Q: The target is the glutamine amidotransferase YafJ from Acidipropionibacterium.

Target sequence: MCRLFGFMTDRPRAVAAAAGEDLRTFHDLGRIHRDGWGIAAWQGDEPTVVRDPGPVMQSTRFWPMVDALVTDQAMFHLRLASEGLAVTTENCHPFRAGNVCFAHNGQFDKSPAIVAEASATSSYRPRGTTDSELYFALILGHHERGADWPEAIMAAARTIIDLVPQGRVWALDCLLGTPEALYAFSLAFPEQVPDKPEGYFDLHFLSTEDEGGRSLRISSQGPESPEWTLLTQRTVLRIERSTLTLSTTPWQRPRRARSRLEFASQRSYP

Starting nanobody, numbered sequentially along the chain: QVQLQESGGGLVQAGGSLRLSCAASGNRFRNYAMGWYRQAPGKEREFVAAIEGPRNTNYADSVKGRFTISRDNAKNTVYLQMNSLKPEDTAVYYCASIGQRYWGQGTQVTVSS

Predicted complex (target, then binder):
């Protein structure tokens, strides 16, 4: 079970200023999530991506880097490796394809069917061995075929649910960053996870404003104050870059809405 | 908004055992990673153990194999079972959220030689 953190600001700021004490709280979760950490931070359209398979609590790089980075958009990941998966740089999040970055909190089995589907439908070639990187490959595959990012995320999630044996999908929570927006998605199956970790896979967001401007923060750690908003399950949140305009796309039947209104040649779906 | 209250400290002979409890308020307890820290006189507070789920635990090297952290989400309680206690385990023990935003008041553990 991993940890996600992200932010968007209305103008580039130092990472420590943009994230404040919430970044300290996130970093300290490295007491448990000790199998790697990673950051993606955008300067213009390009992300700087740093990944380290070492425990963040012992890192001499983490704080100097966050003190030096200036950005309006970033995402962070703390890894707790699933049993049998290697602790290596290639298995750290965020994963990157061009100017798009992805981080996942959750687990699902890499069934032969899901591996074959990712290979057949995506031009992205995983460098590591994680289930999370296959999830990213599926999202990219749907986007390559014309889906927008919310639709691509939800279509990839449906594909995983359909092709992975029942009881073997725990959570598909993710952050996806692009030059235009940051996306957050929350989907968990707490009944399939031992010890009923209800709320372990929650995502929350917080809007703030100070003299330095407006910011929005996203965190997988349940916030210790009521100002944070719980992201609805089965919902893609989009944060538009620069404006911080929020929009949501619920899990409803995107192919039905799309096939009736968006395709030049219509296909019938049940 | 979260309140933490430790109990179970006391005086024990070396080699003995104690069980600490940390009662938490709030219905979001099961969402938090929880931990035990300790502070001996004249020393900095140090990490002892952390728990997120039953299989997601971590221990300081000095206590590994002797101490066990556990939780009961139905009771909103975290436990620290301390076995094979040594005089160097003497400290005030604190329950905290792992982000270290909320702390208990502490409970004294004294291990006599």
């Amino acid at each position: 079970m991993c940890r996600l953190f992200g932010f968007m600001t209305d103008r580039p700021r130092a990472v420590a200023a943009a994230a404040g004490e919430d970044l300290r709280t996130f970093h300290d979760l490295g007491r448990i999530h000790r199998d790697g950490w990673g950051i993606a931070a955008w300067q213009g359209d390009e992300p700087t991506v740093v990944r380290d398979p070492g425990p963040v609590m012992q890192s001499t790089r983490f704080w100097p880097m966050v003190d030096a980075l200036v950005t309006d958009q970033a995402m962070f990941h703390l890894r707790l490796a699933s049993e049998g998966l290697a602790v290596t740089t290639e298995n750290c999040h965020p994963f990157r394809a061009g100017n798009v970055c992805f981080a996942h909190n959750g687990q699902f089995d890499k069934s032969p069917a899901i591996v074959a589907e990712a290979s057949a439908t995506s031009s992205y070639r995983p460098r590591g061995t994680t289930d999370s990187e296959l999830y990213f490959a599926l999202i990219l595959g749907h986007h390559e075929r014309g889906a927008d990012w919310p639709e691509a995320i939800m279509a990839a999630a449906r594909t995983i649910i359909d092709l992975v044996p029942q009881g073997r999908v725990w959570a598909l929570d993710c952050l996806l960053g692009t030059p235009e927006a940051l996306y957050a998605f929350s989907l968990a199956f707490p009944e399939q996870v031992p010890d009923k970790p209800e709320g372990y896979f929650d995502l929350h967001f917080l809007s703030t404003e100070d003299e330095g401007g407006r910011s929005l923060r996203i965190s997988s750690q349940g916030p210790e104050s009521p100002e944070w908003t719980l992201l609805t399950q089965r919902t893609v949140l989009r944060i538009e870059r620069s404006t911080l305009t929020l929009s949501t796309t619920p899990w409803q039947r995107p192919r039905r809405a799309r096939s009736r209104l968006e395709f030049a040649s219509q296909r019938s779906y049940p | 908004q979260v309140q933490l209250q430790e109990s179970g400290g006391g005086l024990v002979q070396a080699g003995g055992s104690l069980r600490l409890s940390c009662a938490a308020s709030g219905n979001r307890f099961r969402n938090y990673a929880m931990g035990w820290y300790r502070q001996a006189p004249g020393k900095e507070r140090e990490f002892v153990a952390a728990i997120e789920g039953p299989r997601n635990t971590n221990y300081a090297d000095s206590v590994k194999g002797r101490f066990t952290i556990s939780r009961d989400n139905a009771k909103n309680t975290v436990y620290l079972q301390m076995n094979s206690l040594k005089p160097e385990d003497t400290a005030v023990y604190y329950c905290a959220s792992i982000g270290q935003r909320y702390w208990g008041q502490g409970t004294q553990v004294t291990v006599s030689s």

A: All structures and changes in binding here are computed predictions, and none is confirmed by measurement.

Q: What does E52D do in the binder's CDR2?

A: It is expected to reduce affinity. Like Glu52, the shorter Asp52 rests against the target's Ile32 and Tyr200 and hydrogen-bonds to His33. Binder Gln100, however, loses its hydrogen bond to target Asp28, which may account for the drop.

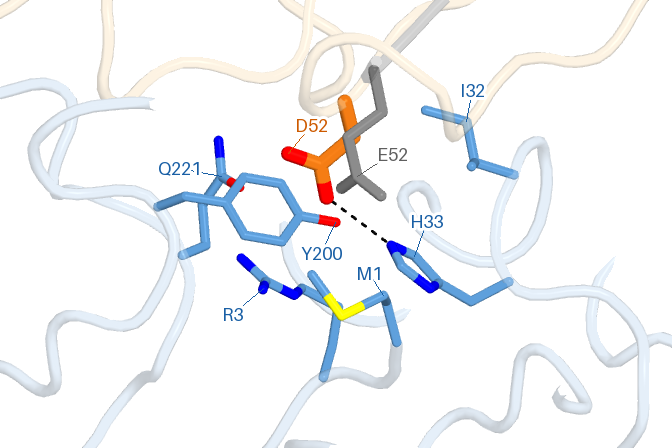
E52D near target Ile32, His33 and Tyr200, with the old side chain gray, the new one orange and target residues blue. Each close-up shows one of several predicted models, with close polar atoms joined by dashes; a bond that most other predictions lack is treated as absent in the text.

Q: And P54W, in the same loop?

A: Predicted affinity holds about steady, so the starting design remains the current lead. Pro54 touches target Asp195, while the tryptophan also covers Lys196 and Pro197, and binder Asn56 gains a hydrogen bond to target Tyr200. The extra contact brings no evident benefit.

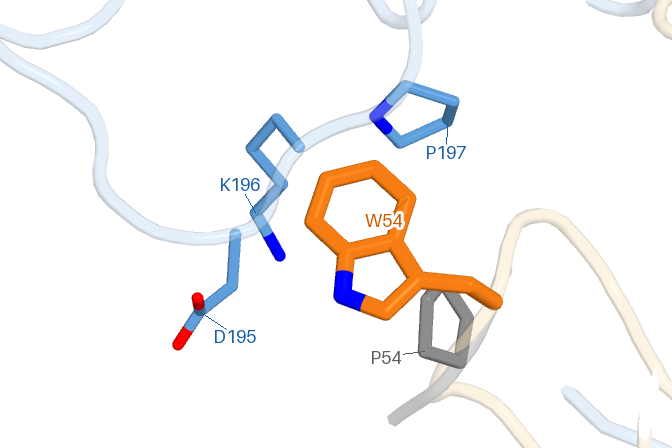
P54W with target Asp195, Lys196 and Pro197, the old binder overlaid on the new pose.

Q: How does E52Y+P54G fare?

A: It is far less likely to bind, by the model. No reliable binding arrangement emerges, so there are no new contacts to compare. A bulky ring may not fit where Glu52 meets target His33, but this pair cannot separate the two substitutions.

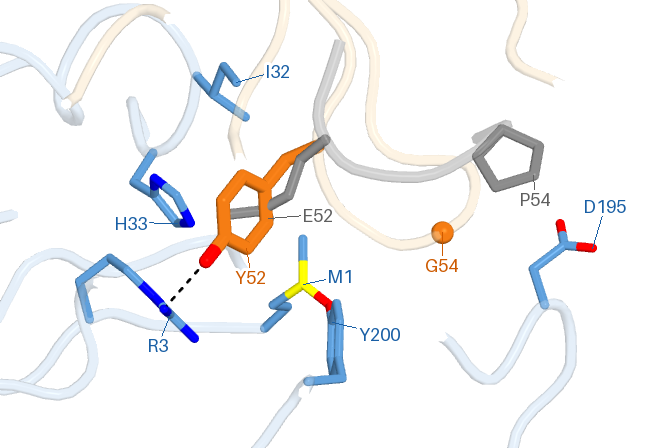
E52Y+P54G near target Ile32, His33, Asp195 and Tyr200.

Q: What about N56V, also in CDR2?

A: The calculation is essentially indifferent. Asn56 only grazes target Ile32 and Leu80, and valine does likewise, also brushing Lys196. Binder Glu52 gains a salt bridge to that lysine, and Gly99 and Gln100 add contacts with target Asp28, without a net gain.

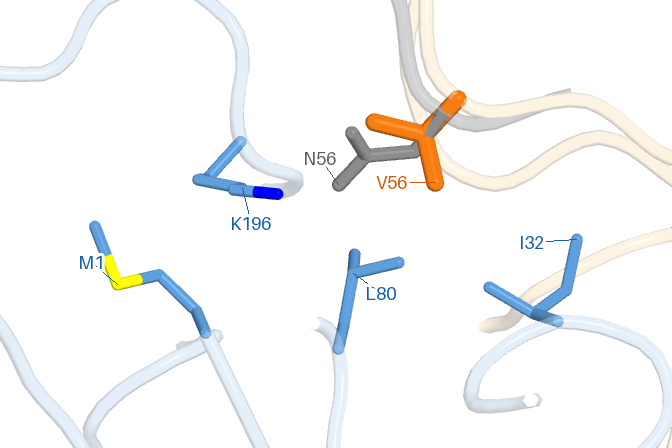
N56V near target Ile32, Leu80 and Lys196.

Q: What happens with P54G alone?

A: Predicted affinity rises, and this variant becomes the current lead. Proline's contact with target Asp195 gives way to a hydrogen bond from the Gly54 backbone to Lys196, and binder Glu52 gains one to target Tyr200. Glycine's flexibility probably lets the loop settle better. This also points to the tyrosine as the trouble in E52Y+P54G.

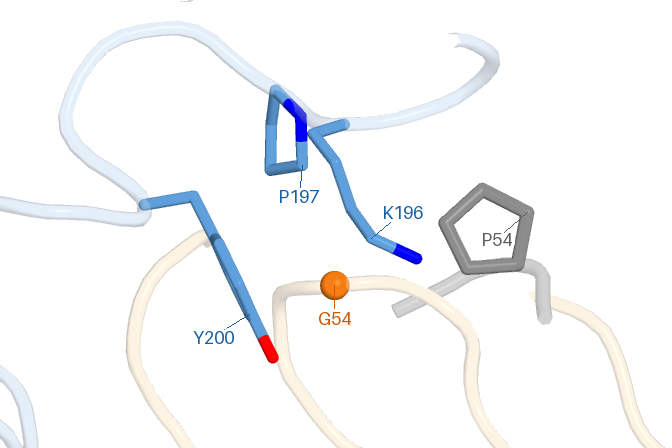
P54G with target Lys196, Pro197 and Tyr200, the old binder overlaid on the new pose.

Q: What does N58S do, further along CDR2?

A: It is expected to enhance affinity and is carried forward. Serine keeps asparagine's hydrogen bond to the backbone of target Arg31 but leans on Ile32 instead of Arg34. Although binder Tyr37 loses a hydrogen bond to that Arg31, a smaller residue seems to fit better at the end of this target helix.

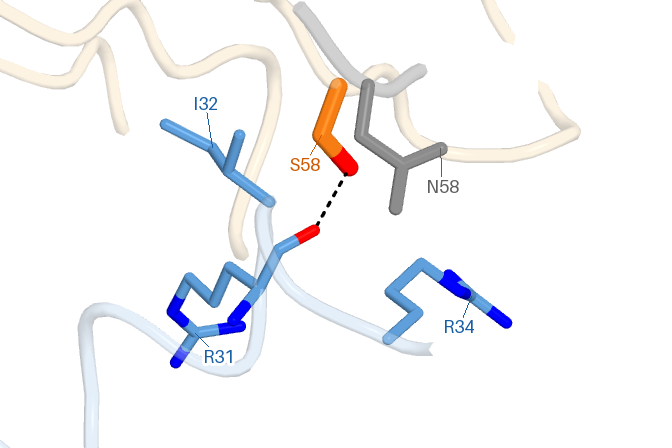
N58S beside target Arg31, Ile32 and Arg34.

Q: And G53N in CDR2?

A: Predicted affinity is about level, and Gly53 stays. Glycine skims target Pro197 and Tyr200, and asparagine is just as peripheral, near Arg3 and Tyr200. New CDR1 contacts with target Pro223, Ser225 and Pro226 make no clear difference.

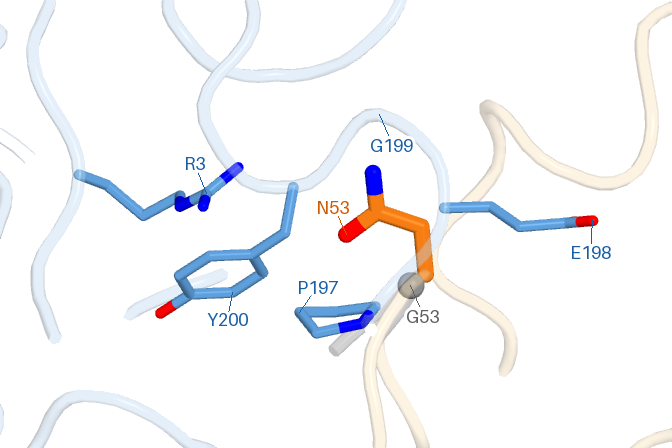
G53N near target Arg3, Pro197 and Tyr200.

Q: How does G54N+S58N compare?

A: The calculation disfavors it. Asn54 loses the backbone hydrogen bond to target Lys196. Asn58 keeps the bond to target Arg31 and trades contact with Ile32 for packing and a hydrogen bond with Arg34. Both substitutions enlarge positions where shrinking has helped, so either could be responsible.

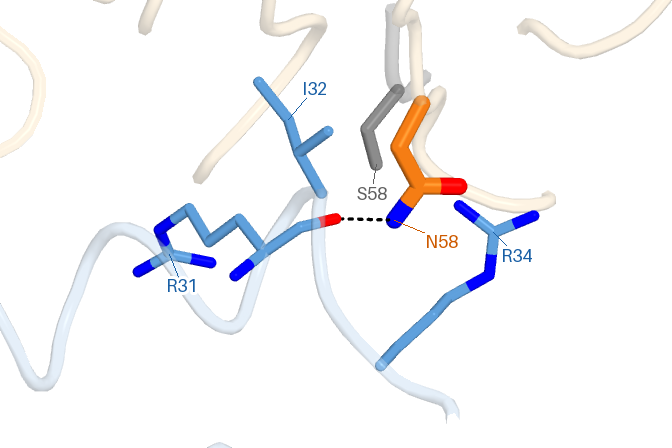
S58N beside target Arg31, Ile32 and Arg34.

Q: What about Y102F in CDR3?

A: Affinity is expected to stay much the same, and Tyr102 is kept. Either ring lies against target Glu224, suggesting that the hydroxyl adds little.

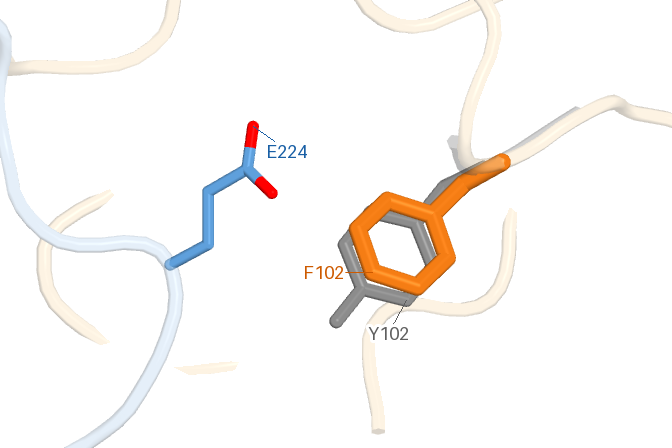
Y102F beside target Glu224.

Q: And N56Y, back in CDR2?

A: Predicted affinity falls. In the current lead Asn56 rests on target Leu80, whereas tyrosine also reaches Met1, Lys196 and Tyr200 and hydrogen-bonds to Lys196. Binder Glu52 gains a salt bridge to target Arg3 but loses its hydrogen bond to Tyr200. With valine tolerated earlier, the large ring may be disturbing its neighbors.

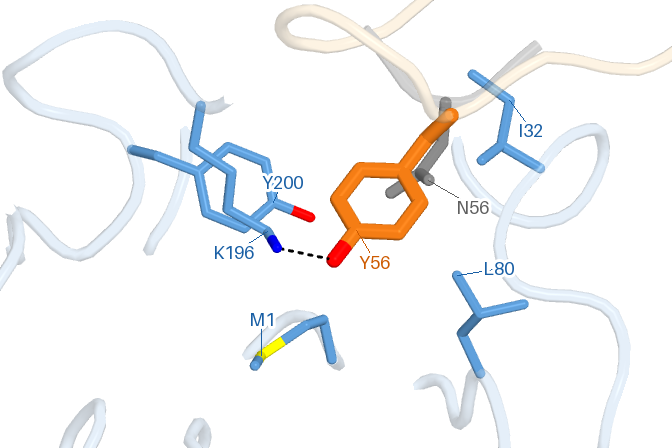
N56Y among target Met1, Leu80, Lys196 and Tyr200.

Q: What does G99H do in CDR3?

A: It is strongly disfavored by the calculation. Gly99 lies lightly along target Arg24, Thr25 and Asp28, while histidine presses on Thr25 and Glu224 and hydrogen-bonds to the latter. Those gains do not explain the drop. Space beside the helix may be tight, or the loop may need glycine's backbone freedom.

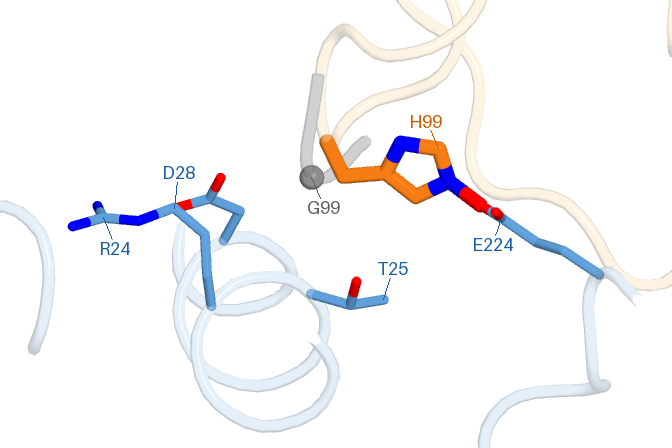
G99H near target Arg24, Thr25, Asp28 and Glu224.

Q: How about I51E+S97L, spanning CDR2 and CDR3?

A: This variant is less likely to bind, by the model. Position 51 only brushes target Ile32 either way, and Leu97 loses serine's faint contact with Glu224. Binder Arg30 and Tyr32 gain contacts, but Arg101 loses a salt bridge to target Glu21 and Ser58 leaves Ile32. Position 51 usually faces a nanobody's core, where a charge would be costly, though neither substitution is isolated.

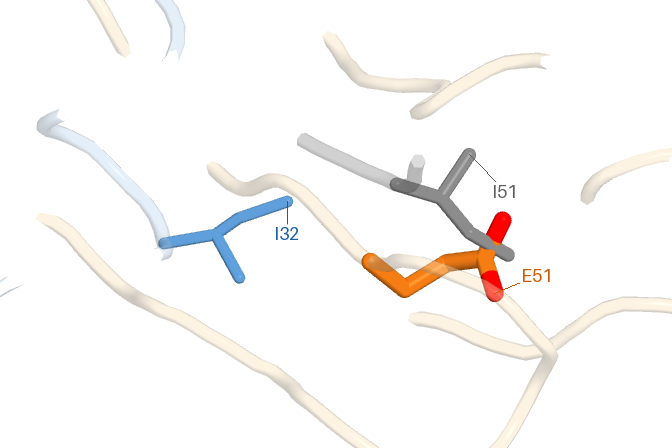
I51E near target Ile32.

Q: What happens with S58G?

A: The calculation favors it, making it the current lead. Glycine gives up serine's hydrogen bond to the target Arg31 backbone and only skims Arg31 and Ile32, so direct contacts do not explain the gain. The trend from asparagine through serine to glycine suggests that room matters more here than that bond.

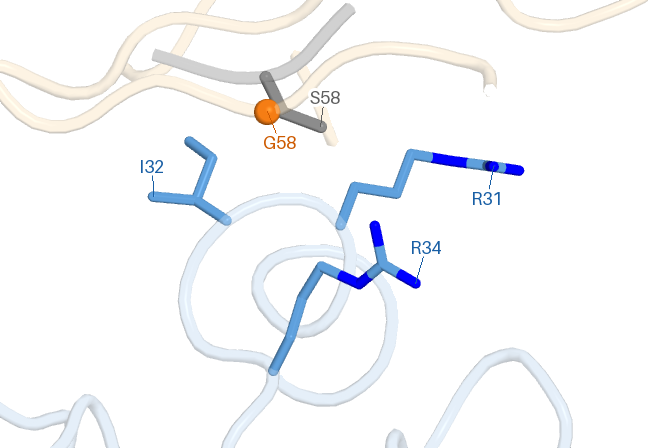
S58G beside target Arg31, Ile32 and Arg34.

Q: And F29Y+E52D, in CDR1 and CDR2?

A: Predicted affinity rises, and both substitutions are carried forward. Phe29 has no consistent target contact, but Tyr29 nestles against His204, Pro223 and Pro226 and hydrogen-bonds to the Trp228 backbone. Binder Asn27 also engages the target loop from Pro223 to Ser225, while Asp52 keeps the glutamate's contacts. Since E52D alone is disfavored in the starting design, Tyr29 is the likelier contributor, but it is not tested alone.

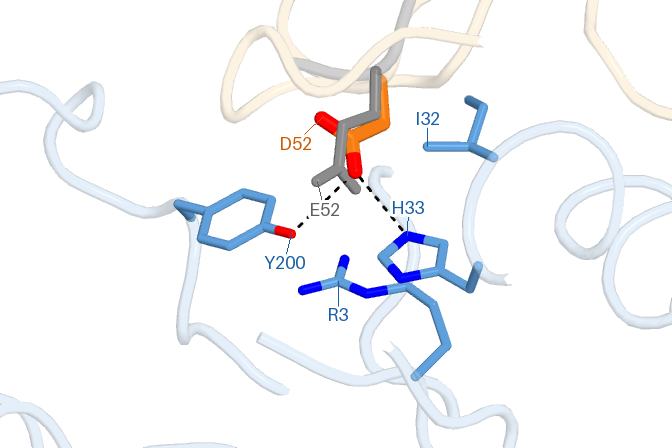
E52D near target Arg3, Ile32, His33 and Tyr200.

Q: What does N27V do in CDR1?

A: Predicted affinity hardly moves, and Asn27 stays. Valine loses the hydrogen bonds to the backbone of target Pro223 and Glu224 and the contact with Ser225. Binder Tyr29 and Tyr32 also shed contacts, but Asn31 gains some with target Gly199 and Tyr200, which perhaps compensates.

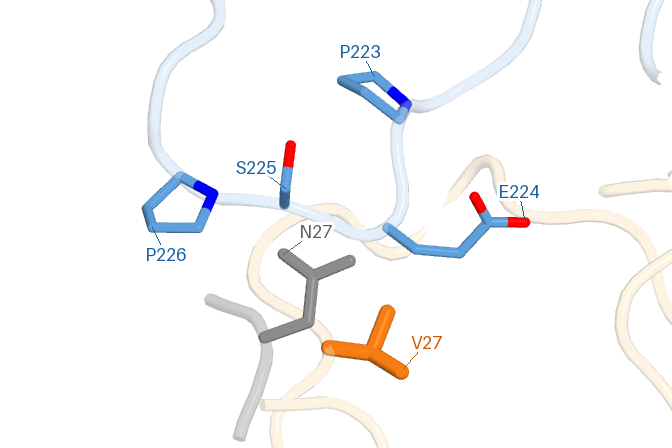
N27V near target Pro223, Glu224, Ser225 and Pro226.

Q: And G99R in CDR3?

A: It is expected to reduce affinity. Where glycine makes only glancing contact, arginine forms salt bridges with target Glu21 and Glu224 and a hydrogen bond with Thr25. Yet binder Asn27 loses its hold on the loop around target Glu224. As with histidine, the cost of replacing glycine seems to outweigh the new bonds.

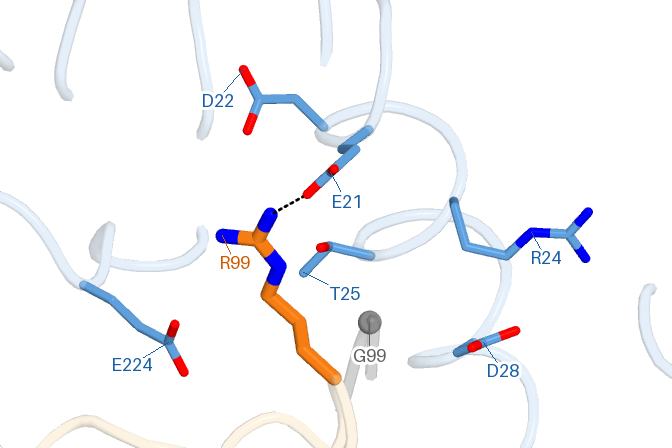
G99R near target Glu21, Thr25 and Glu224.

Q: How does Y29N+G54E fare?

A: Predicted affinity falls, so the current lead stands. Asn29 touches target Gly222 and Pro223 and bonds to the Pro223 backbone, but loses tyrosine's contacts with His204, Pro226 and Trp228. Binder Asn27 and Arg28 lose bonds to that loop too. Glu54 lies against target Met1, Lys196 and Tyr200, where glycine now makes only light contact. Losing the ring or filling that space could each be costly.

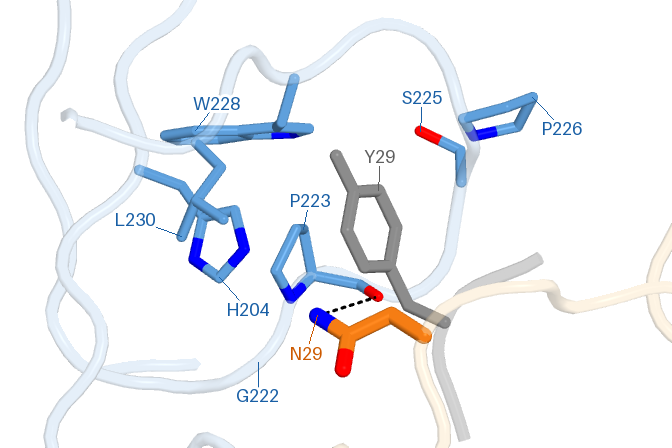
Y29N near target His204, Pro223, Pro226 and Trp228.

Q: Which design comes out best overall?

A: The one carrying F29Y+E52D+P54G+N58G, which is far more likely to bind than the starting design, by the model, and has a confidently predicted interface.

Its sequence is: QVQLQESGGGLVQAGGSLRLSCAASGNRYRNYAMGWYRQAPGKEREFVAAIDGGRNTGYADSVKGRFTISRDNAKNTVYLQMNSLKPEDTAVYYCASIGQRYWGQGTQVTVSS

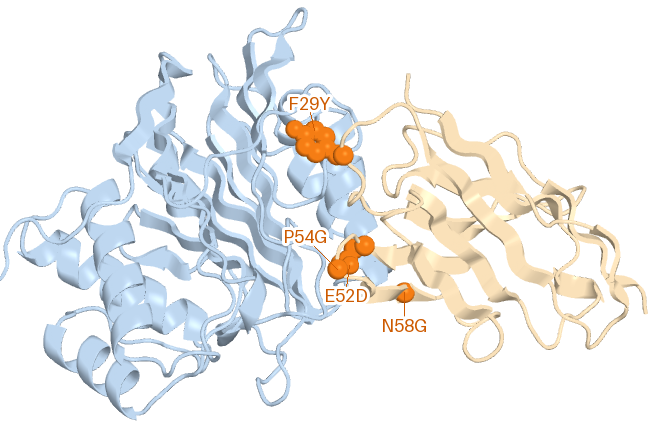
The final complex, with the target pale blue, the binder pale orange and side chains that differ from the start as orange spheres.

Q: What does this target want from a binder?

A: The predictions favor nonpolar contact along the target's helix, with polar partners for its charges. Binder Phe47 lies on target Arg31, Ala50 on Ile32, and Ile98 on Asp28 and Leu29. Binder Gln100 hydrogen-bonds to target Asp28, and Arg101 pairs with Glu21 and Asp22. These binder residues are never varied, so their importance is inferred from contacts.

Binder position 52 suits an acidic side chain that hydrogen-bonds to target His33 and Tyr200. Aromatic rings suit the target's loop from Gly222 to Trp228, with binder Tyr29 against its prolines and Tyr32 and either tyrosine or phenylalanine at 102 against Glu224.

Elsewhere the predictions favor leaving room, with glycine at binder positions 54, 58 and 99 and a modest side chain at 56. They disfavor large residues at 56 and 99, even when these add bonds, and probably a bulky ring at 52.